# Designing a nanobody against 6-phosphogluconolactonase

The target is 6-phosphogluconolactonase from Cohaesibacter.

Target sequence: MTETRVYPDRGSLAAGLAEQVAAELNKAIRKRGRATLAVPGGETPRAFLSELSLQNVEWDCVSVILTDEHFVPEASGHSNGRQVRTLLLQNLAAEAQFHPFYHEVSEPEDALPLIATDLHEILPIDVCILGMGTDTRVAALLPNSDQLEEALGLWAPTVMVVRDHEDGEPRFTLTAPVLERARKAHVLIVGEEKKVTLREAQKVGLVEDAPVRVILNRARATTIHYAD

Starting nanobody, numbered sequentially along the chain: QVQLVESGGGLVQPGGSLRLSCAASGIIYSIALAGWYRQAPGKQRELVARSGKILDSTYADSVKGRFTISRDNDKSTVYLQMNSLKPEDTAVYYCNIDYRAARGGPFGDSWGQGTQVTVSS

Computed backbone of the complex, before any changes:
């Protein structure tokens, strides 16, 4: 079941979503004493992350994770962890605990046990924020990738390393079981190109052809947030 | 690790008042959530009151208007003011905190050993 919210502009989306997510985090904390927030990298969520940092949330009760990450140190401009620390973990939200995917290891797979230990303590996700690529990817789940079938499986591990062919850079990604079980899920869509892409992904089809369908087709409600 | 010591329990007549204190010791950067729970014989432990730093305090329906949770973060102490006590309030009362030993650090959780409250004529 999917609801769409349309905003007058990208600033209104960022502020409106920040207010909604803050309320959802506080509701989770009232009910369960903790809340887990998952956020993506990229340009689309930046204003939202900054707005969220200013919200009145019991941030001491919040664990923050990524939906995906590059295998690069936080000093790199490609690091999603760097973006989260810079934009979200400031102001009131500086009190939140952040669980990075990146670790100083030879191979990214060597980090998986450490990541899995952290995730075991804080899953399921209470609030999940996703962007969508123009190829319908979410997290680092690429359409028609050889590793996609494993990431979509009922028995997928919580986090995988994917070695897709685009730039040769490994990625960490949350897998479909983790994303599907999020208590609240929000998909951020800005601009006409992504609006058209999303419309096509909402048609009946295989998740393998449009990984955003992991979230769109799940049993729990998902909200799409759109602005031009 | 953080240790909690409750005090202020005892025997009181119906209609009376008691003030429970819970002193936390150890390295504490912040107390995120603080709460009081109670367990009567043969019953499950239940939430009585919970307080965050920002959110309004939460109370069990059976104690609303009679009990007040408060906290002194500088002294790492949590209180429960109990007024208009009834025999059904008889239980062992436990303090619980969720805390951080450092900014941005992992969550810690601690429980007290409990203090008996008995309300009888």
């Amino acid at each position: 079941m999917t609801e769409t919210r349309v905003y007058p502009d990208r600033g209104s989306l960022a502020a409106g979503l920040a207010e909604q997510v803050a309320a959802e985090l506080n509701k989770a904390i009232r009910k369960r004493g903790r809340a887990t927030l998952a956020v993506p990298g990229g340009e689309t969520p930046r204003a939202f992350l900054s707005e969220l940092s200013l919200q009145n949330v019991e941030w001491d009760c919040v664990s923050v994770i990524l939906t995906d990450e590059h295998f690069v140190p936080e000093a790199s401009g490609h690091s999603n962890g760097r973006q989260v620390r810079t934009l979200l973990l400031q102001n009131l939200a500086a009190e939140a605990q952040f669980h990075p995917f990146y670790h100083e290891v030879s191979e990214p797979e060597d980090a998986l046990p450490l990541i899995a230990t952290d995730l075991h303590e804080i899953l399921p996700i209470d609030v999940c924020i996703l962007g969508m690529g123009t190829d319908t990817r979410v997290a680092a789940l690429l359409p028609n990738s050889d590793q996609l079938e494993e990431a979509l499986g009922l028995w997928a591990p919580t986090v995988m390393v994917v070695r897709d062919h685009e730039d040769g850079e490994p990625r960490f990604t949350l897998t479909a079981p983790v994303l599907e079980r999020a208590r609240k899920a929000h998909v951020l869509i800005v601009g006409e190109e992504k609006k058209v892409t999303l419309r096509e992904a909402q048609k009946v089809g295989l998740v393998e052809d449009a990984p955003v369908r992991v979230i769109l087709n799940r049993a729990r409600a998902t909200t799409i947030h759109y602005a031009d | 690790q953080v240790q909690l010591v409750e005090s202020g329990g005892g025997l009181v007549q119906p209609g009376g008042s008691l003030r429970l204190s819970c002193a936390a010791s150890g390295i504490i950067y912040s107390i995120a959530l603080a709460g009081w729970y109670r367990q009567a014989p043969g019953k499950q432990r239940e939430l009585v009151a919970r307080s965050g730093k920002i959110l309004d305090s939460t109370y069990a329906d059976s104690v609303k208007g009679r009990f007040t949770i408060s906290r002194d973060n500088d002294k790492s102490t949590v209180y429960l003011q109990m007024n208009s006590l009834k025999p059904e309030d008889t239980a062992v009362y436990y303090c619980n905190i969720d805390y951080r030993a450092a900014r941005g650090g992992p969550f810690g959780d601690s429980w007290g050993q409990g203090t008996q409250v008995t309300v009888s004529s």

All structures and binding outcomes here are computed rather than measured.

## 1. Ser30 to Asp, Gly52 to Ser

Does changing the binder's Ser30 to Asp and Gly52 to Ser raise, lower or preserve predicted binding? It lowers it sharply, and the starting design remains the incumbent.

Ser30, in CDR1, hydrogen-bonds to target Asp60, while Gly52, in CDR2, grazes target Glu58. The variant has no reliable placement on the target. A carboxylate beside Asp60 may be repelled, though losing the glycine could also matter.

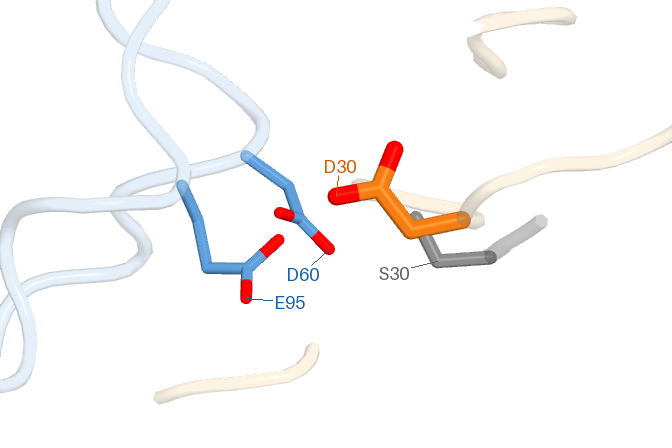
Ser30 to Asp is overlaid on the earlier pose near target Asp60 and Glu95, with the old side chain gray, the new one orange and target residues blue. These views use one predicted model apiece and draw its polar contacts as dashes; the description keeps to bonds found in a majority of the models.

## 2. Leu33 to Gln, Thr58 to Gln

Is the variant with Leu33 to Gln and Thr58 to Gln an improvement or a regression? It is a predicted improvement and becomes the incumbent.

In CDR1, Leu33 rests against target Ile29, Gly33 and Cys61; glutamine keeps only Cys61. In CDR2, Thr58 has no lasting contact, whereas the longer Gln58 lies against target Arg30 and hydrogen-bonds to its backbone. That reach may explain the gain, but neither substitution is tested alone.

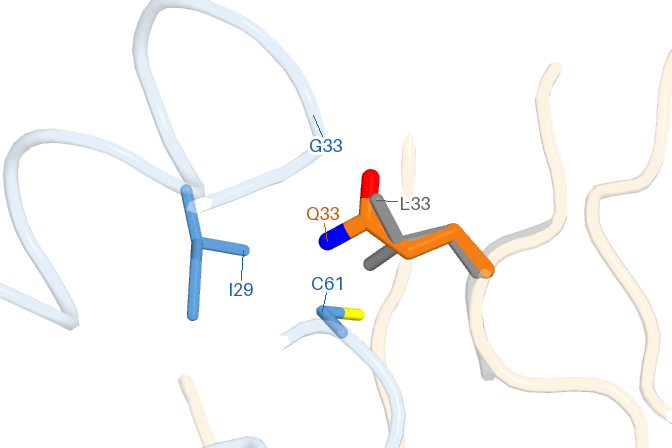
Leu33 to Gln is shown with target Ile29, Gly33 and Cys61.

## 3. Ser30 to Arg, Arg50 to Phe

Is modelled binding worse or better with Ser30 to Arg and Arg50 to Phe? Much worse, so the incumbent stays.

Ser30 hydrogen-bonds to target Asp60, and Arg50, in CDR2, to the backbone of target Arg30. Phenylalanine's side chain cannot make that bond, but without a dependable model of the complex, the cause is uncertain.

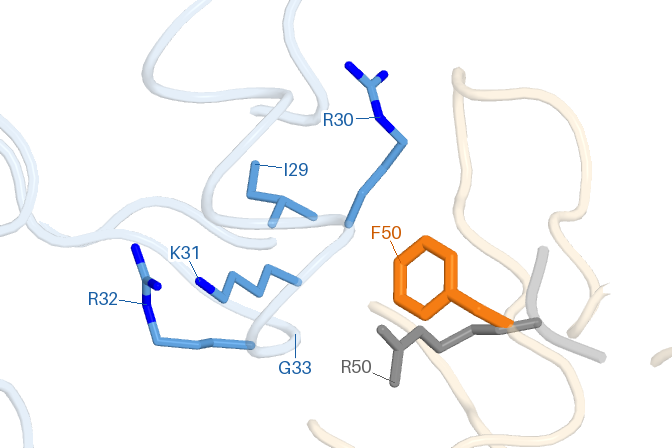
Arg50 to Phe is shown beside target Ile29 through Gly33.

## 4. Arg50 to Phe, Ala101 to Val

Does pairing Arg50 to Phe with Ala101 to Val favour or disfavour binding? It strongly disfavours predicted binding, and neither is kept.

Ala101, in CDR3, has no stable target contact to lose, while Arg50 again gives up its hydrogen bond. No convincing complex emerges. Suspicion falls on the shared phenylalanine, at least in these surroundings.

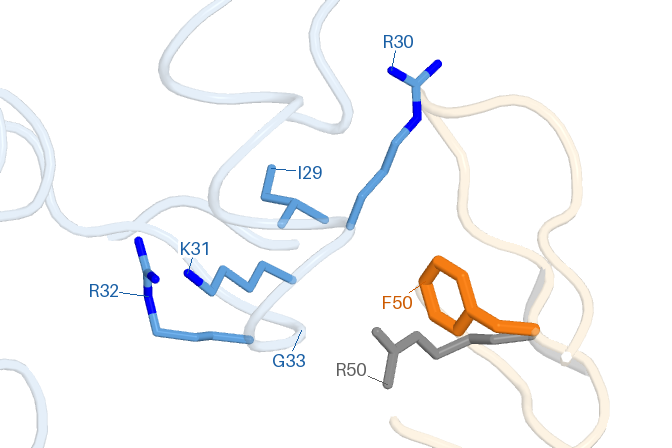
Arg50 to Phe is overlaid on the earlier pose beside target Ile29 through Gly33.

## 5. Ser30 to Arg, Arg50 to Phe, Asp98 to Gly

Do Ser30 to Arg, Arg50 to Phe and Asp98 to Gly together raise, lower or preserve predicted binding? They raise it, and all three carry forward.

The nanobody shifts. Its new Arg30 forms salt bridges with target Asp60 and Glu95, and Phe50 lies against target Ile29 and Arg30. Binder Gln33 and framework Tyr37 gain hydrogen bonds to the backbones of target Gly33 and Arg30, respectively. In exchange, binder Tyr29 and Arg103 lose their bonds to target Glu95, and Leu55 leaves target Arg30.

Only Asp98 to Gly, in CDR3, separates this from variant 3, so it makes the difference in this combination. The incumbent's Asp98 merely brushes target Gly33 and Arg34, and glycine makes no lasting contact. Removing the side chain probably permits the new fit.

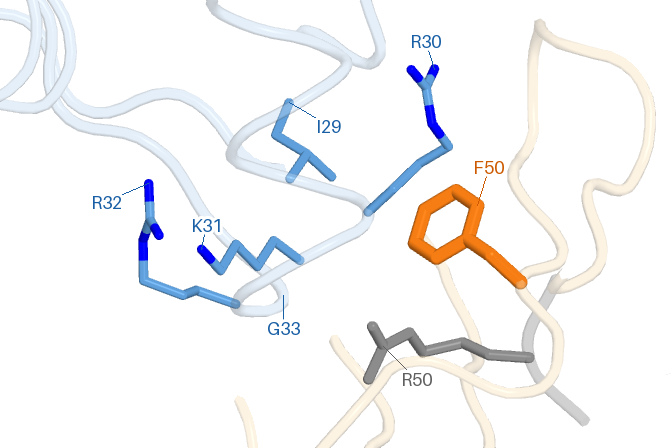
Arg50 to Phe is shown with target Ile29, Arg30, Lys31, Arg32 and Gly33.

## 6. Leu55 to Glu, Gln58 to His

Are Leu55 to Glu and Gln58 to His an improvement or a regression over the incumbent? A computed improvement, and both are adopted.

In CDR2, Leu55 leans on target Asn26 and Glu58. Glutamate trades that packing for a salt bridge with target Arg30 and keeps the backbone hydrogen bond to Glu58. His58 rests on the same arginine, as glutamine does. Elsewhere, binder Phe50 gains contact with target Glu58, while Lys53 loses its salt bridge to target Asp60. The new charge pair plausibly helps, though histidine may contribute.

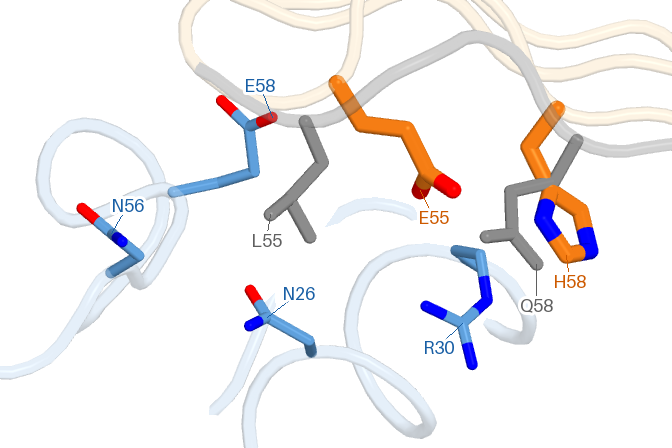
Leu55 to Glu and Gln58 to His are shown with target Asn26, Arg30, Asn56 and Glu58.

## 7. Gly52 to Asn, Ile54 to Tyr

Is binding expected to be worse or better with Gly52 to Asn and Ile54 to Tyr? Far worse, and the incumbent holds.

Ile54, in CDR2, nestles against target Asn56 and Glu58 and makes a backbone hydrogen bond to the latter, with Gly52 close by. The variant cannot be placed reliably. Larger side chains may disturb this close approach of the loop.

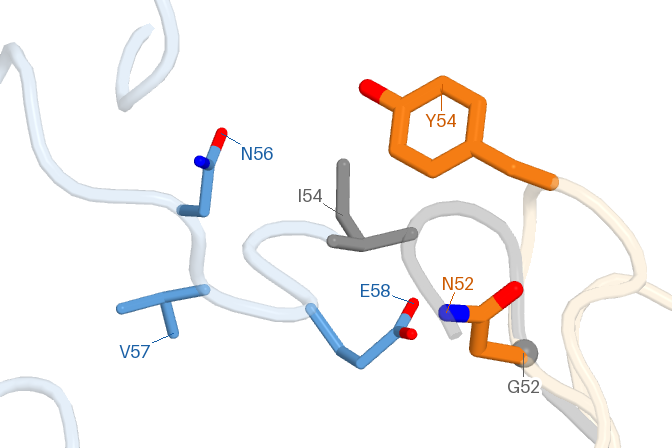
Ile54 to Tyr and Gly52 to Asn are overlaid on the earlier pose near target Asn56, Val57 and Glu58.

## 8. Ala32 to Pro, Asp56 to Pro, His58 to Thr

Do Ala32 to Pro, Asp56 to Pro and His58 to Thr favour or disfavour binding? They heavily disfavour it in the prediction and are dropped.

Ala32, in CDR1, touches target Asp60, and His58 touches target Arg30; Asp56, in CDR2, has no regular partner. The new contacts are uncertain. Proline restricts the backbone and could distort either loop, while threonine may be too short to replace histidine.

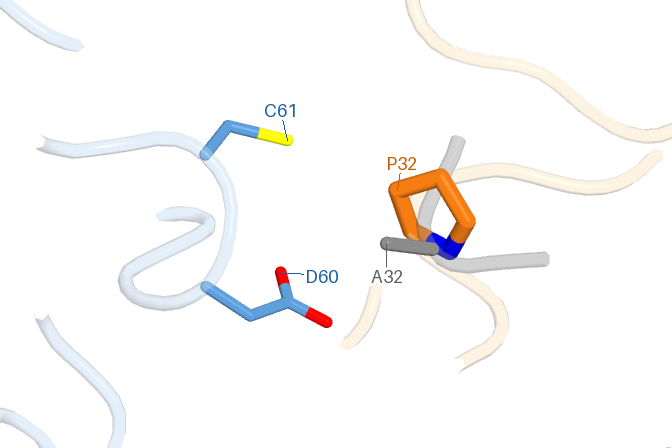
Ala32 to Pro is shown with target Asp60 and Cys61.

## 9. Arg30 to Asn, Phe107 to Met

Does changing the binder's Arg30 to Asn and Phe107 to Met raise, lower or preserve modelled binding? It lowers it greatly, leaving the incumbent in place.

Short, neutral asparagine loses the salt bridges to target Asp60 and Glu95. In CDR3, methionine retains phenylalanine's packing with target Asp60 and Cys61 and the backbone hydrogen bond to Gln97, but no longer packs against Arg34 or Gln97. Binder Asp109 also loses its salt bridge to target Arg34. Both the charge and the broad ring probably matter.

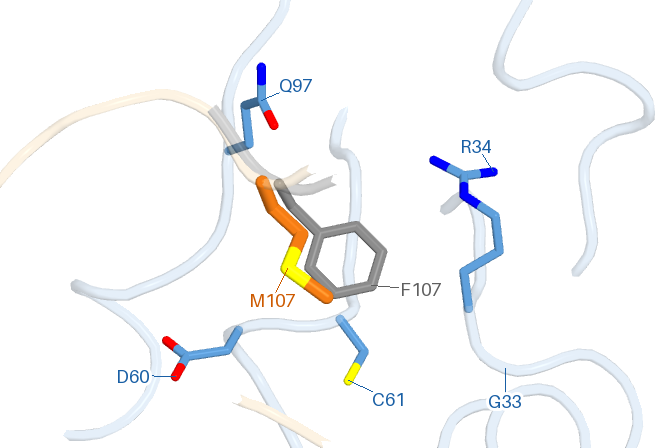
Phe107 to Met is shown with target Gly33, Arg34, Asp60, Cys61 and Gln97.

## 10. Phe50 to Arg, His58 to Thr

Is the variant with Phe50 to Arg and His58 to Thr an improvement or a regression? A large predicted regression, so it is set aside.

Both substitutions restore starting residues, yet no trustworthy pose results. Phe50 covers target Ile29, Arg30 and Glu58, and His58 also meets that arginine. The shifted interface may now depend on these rings.

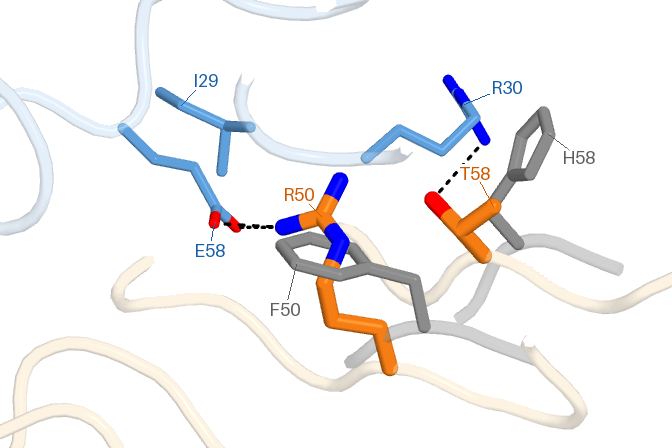
Phe50 to Arg and His58 to Thr are shown with target Ile29, Arg30 and Glu58.

## 11. Ala32 to Leu, Ile54 to Phe, Gly108 to Tyr

Is computed binding worse or better with Ala32 to Leu, Ile54 to Phe and Gly108 to Tyr? Much worse, and none is retained.

Ala32 already meets target Asp60, and Ile54 meets target Asn56 and Glu58; Gly108, in CDR3, has no persistent contact. Every substitution adds bulk, so crowding is plausible, but the variant's placement is too uncertain to locate a clash.

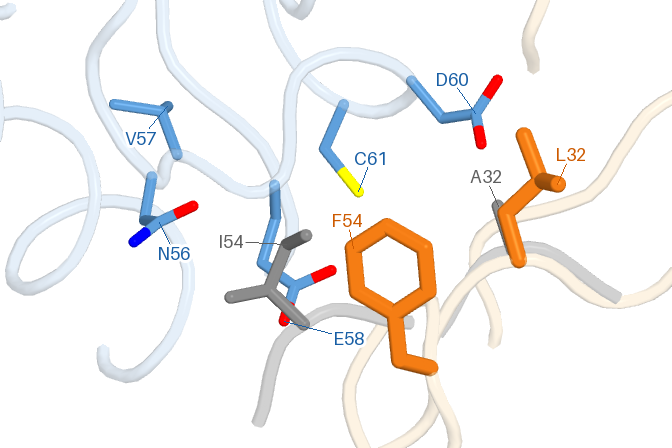
Ile54 to Phe and Ala32 to Leu are overlaid on the earlier pose near target Asn56, Glu58, Asp60 and Cys61.

## 12. Gly52 to Asp, Asn96 to Ser, Phe107 to Ile

Do Gly52 to Asp, Asn96 to Ser and Phe107 to Ile favour or disfavour predicted binding? They strongly disfavour it, and the incumbent stands.

Asn96, in CDR3, only skims target Arg32 and Gly33, so the other changes are likelier causes. Aspartate at 52 may repel target Glu58, and isoleucine may not cover the surface beneath Phe107. There is no credible complex to confirm either idea.

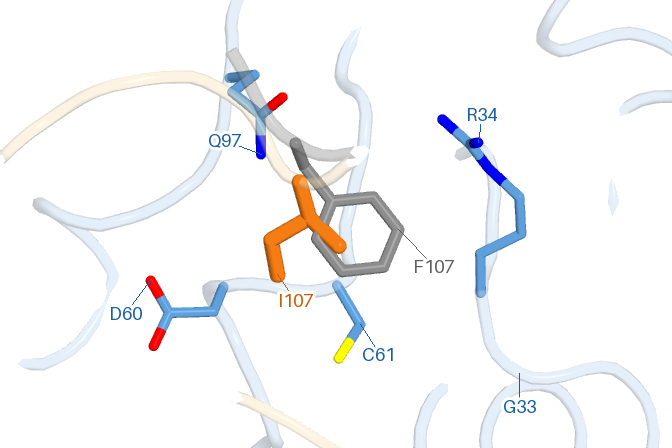
Phe107 to Ile is overlaid on the earlier pose near target Arg34, Asp60, Cys61 and Gln97.

## 13. Ala32 to Asn, His58 to Thr

Do Ala32 to Asn and His58 to Thr raise, lower or preserve expected binding? They lower it steeply and are discarded.

The variant finds no well-defined position. Asparagine may fit poorly where alanine's methyl group meets target Asp60, and threonine may forfeit histidine's contact with target Arg30. The two effects cannot be separated.

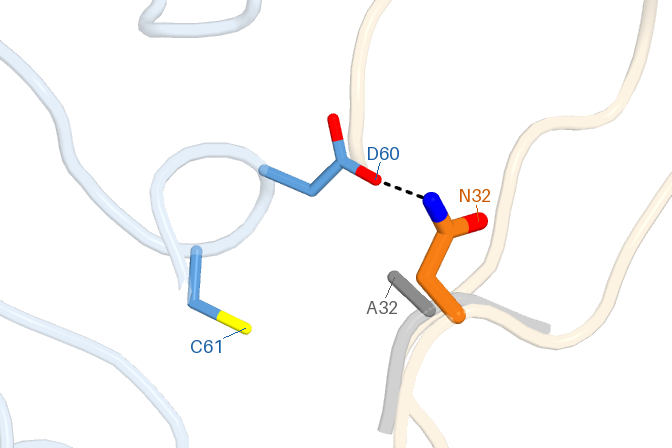
Ala32 to Asn is shown with target Asp60 and Cys61.

## 14. Arg30 to Ser, Gly52 to Lys, Ile54 to Val

Is changing the binder's Arg30 to Ser, Gly52 to Lys and Ile54 to Val an improvement or a regression? A severe regression in predicted binding, so the incumbent remains.

With the new geometry unresolved, we can only infer why. Serine cannot form arginine's salt bridges to target Asp60 and Glu95, and valine offers target Asn56 and Glu58 less surface. Lysine could complement Glu58, yet variants with neutral, acidic and basic replacements for Gly52 all fare badly. Space or backbone shape may matter there, although each carries other substitutions.

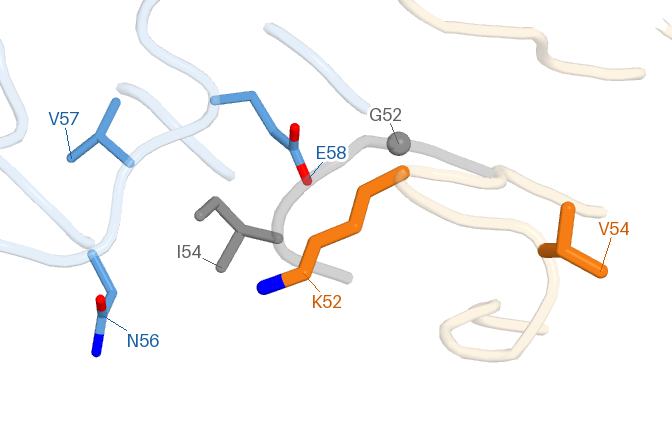
Gly52 to Lys and Ile54 to Val are overlaid on the earlier pose near target Asn56, Val57 and Glu58.

## 15. Arg30 to Lys, His58 to Trp

Is modelled binding worse or better with binder Arg30 to Lys and His58 to Trp? Far worse, and neither carries forward.

Lysine keeps the salt bridge to target Asp60 but misses Glu95, suggesting that arginine's wider charged group is what spans both. Tryptophan fails to hold histidine's contact with target Arg30, and binder Phe50 parts from target Glu58.

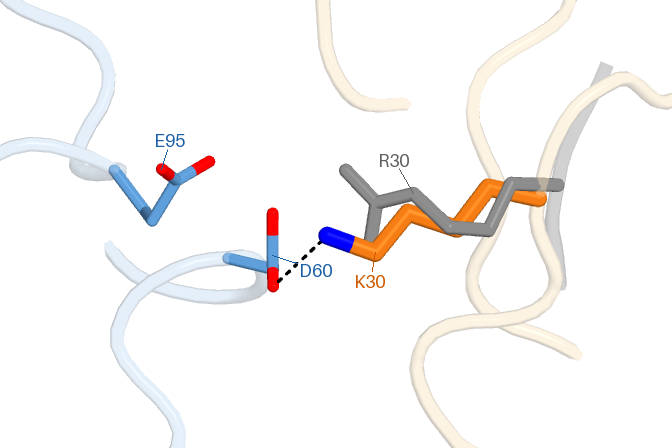
Binder Arg30 to Lys is shown with target Asp60 and Glu95.

## 16. Gln33 to Ile, His58 to Thr

Do Gln33 to Ile and His58 to Thr favour or disfavour binding? They greatly disfavour computed binding, and the incumbent is unchanged.

Isoleucine still touches target Gly33 and Cys61 and adds Ile29 and Glu58, but loses glutamine's hydrogen bond to the Gly33 backbone. Thr58 scarcely reaches target Arg30. Binder Tyr37 and Phe50 also lose their packing with target Lys31 and Glu58, respectively. The extra nonpolar contact apparently cannot repay these losses.

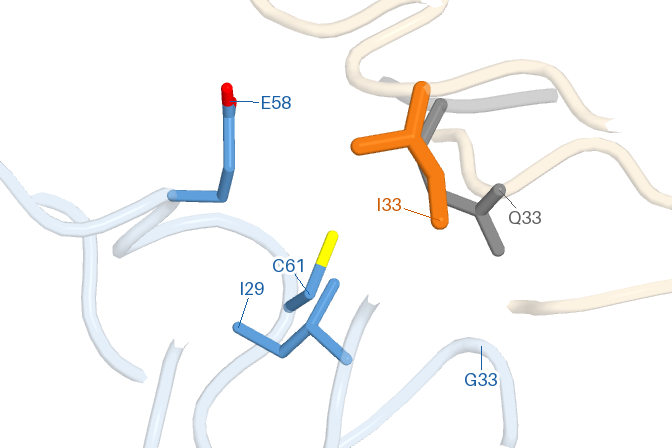
Gln33 to Ile is shown with target Ile29, Gly33, Glu58 and Cys61.

## What does this target want from a binder?

The best design is variant 6, with a confidently modelled interface and far better predicted binding than the start. It carries Ser30 to Arg, Leu33 to Gln, Arg50 to Phe, Leu55 to Glu, Thr58 to His and Asp98 to Gly.

Final sequence: QVQLVESGGGLVQPGGSLRLSCAASGIIYRIAQAGWYRQAPGKQRELVAFSGKIEDSHYADSVKGRFTISRDNDKSTVYLQMNSLKPEDTAVYYCNIGYRAARGGPFGDSWGQGTQVTVSS

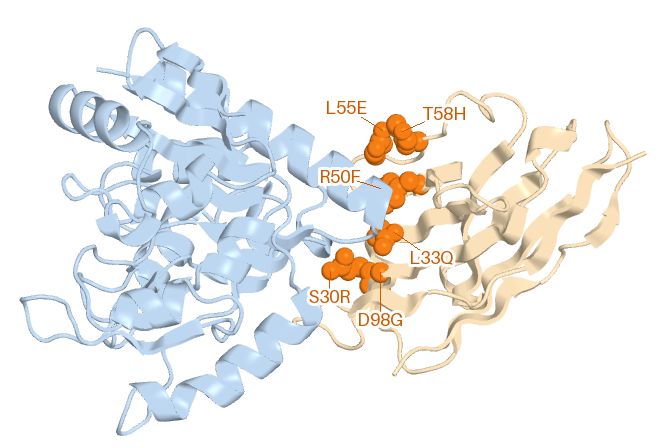
The final complex has the target in pale blue and the binder in pale orange, with side chains that differ from the start as orange spheres.

The predictions favour matching two charged patches. Target Asp60 and Glu95 pair with arginine at binder position 30, supported by binder Arg100. Target Arg30 takes a salt bridge from Glu55, packing from Leu47, Phe50 and His58, and a hydrogen bond to its backbone from Tyr37. The binder's Arg30 and Phe50 succeed as a pair only when joined by glycine at 98.

They also favour a hydrogen-bonding glutamine at 33, an aromatic ring at 107, an acid at 109 facing target Arg34, and backbone hydrogen bonds from binder residues 53 to 55 to target Glu58.

Because substitutions come in groups, the cautions are less certain. The predictions lean against replacing the binder's Gly52, enlarging Ala32, resizing Ile54, giving up Arg30 or Phe107, and putting threonine or tryptophan at 58.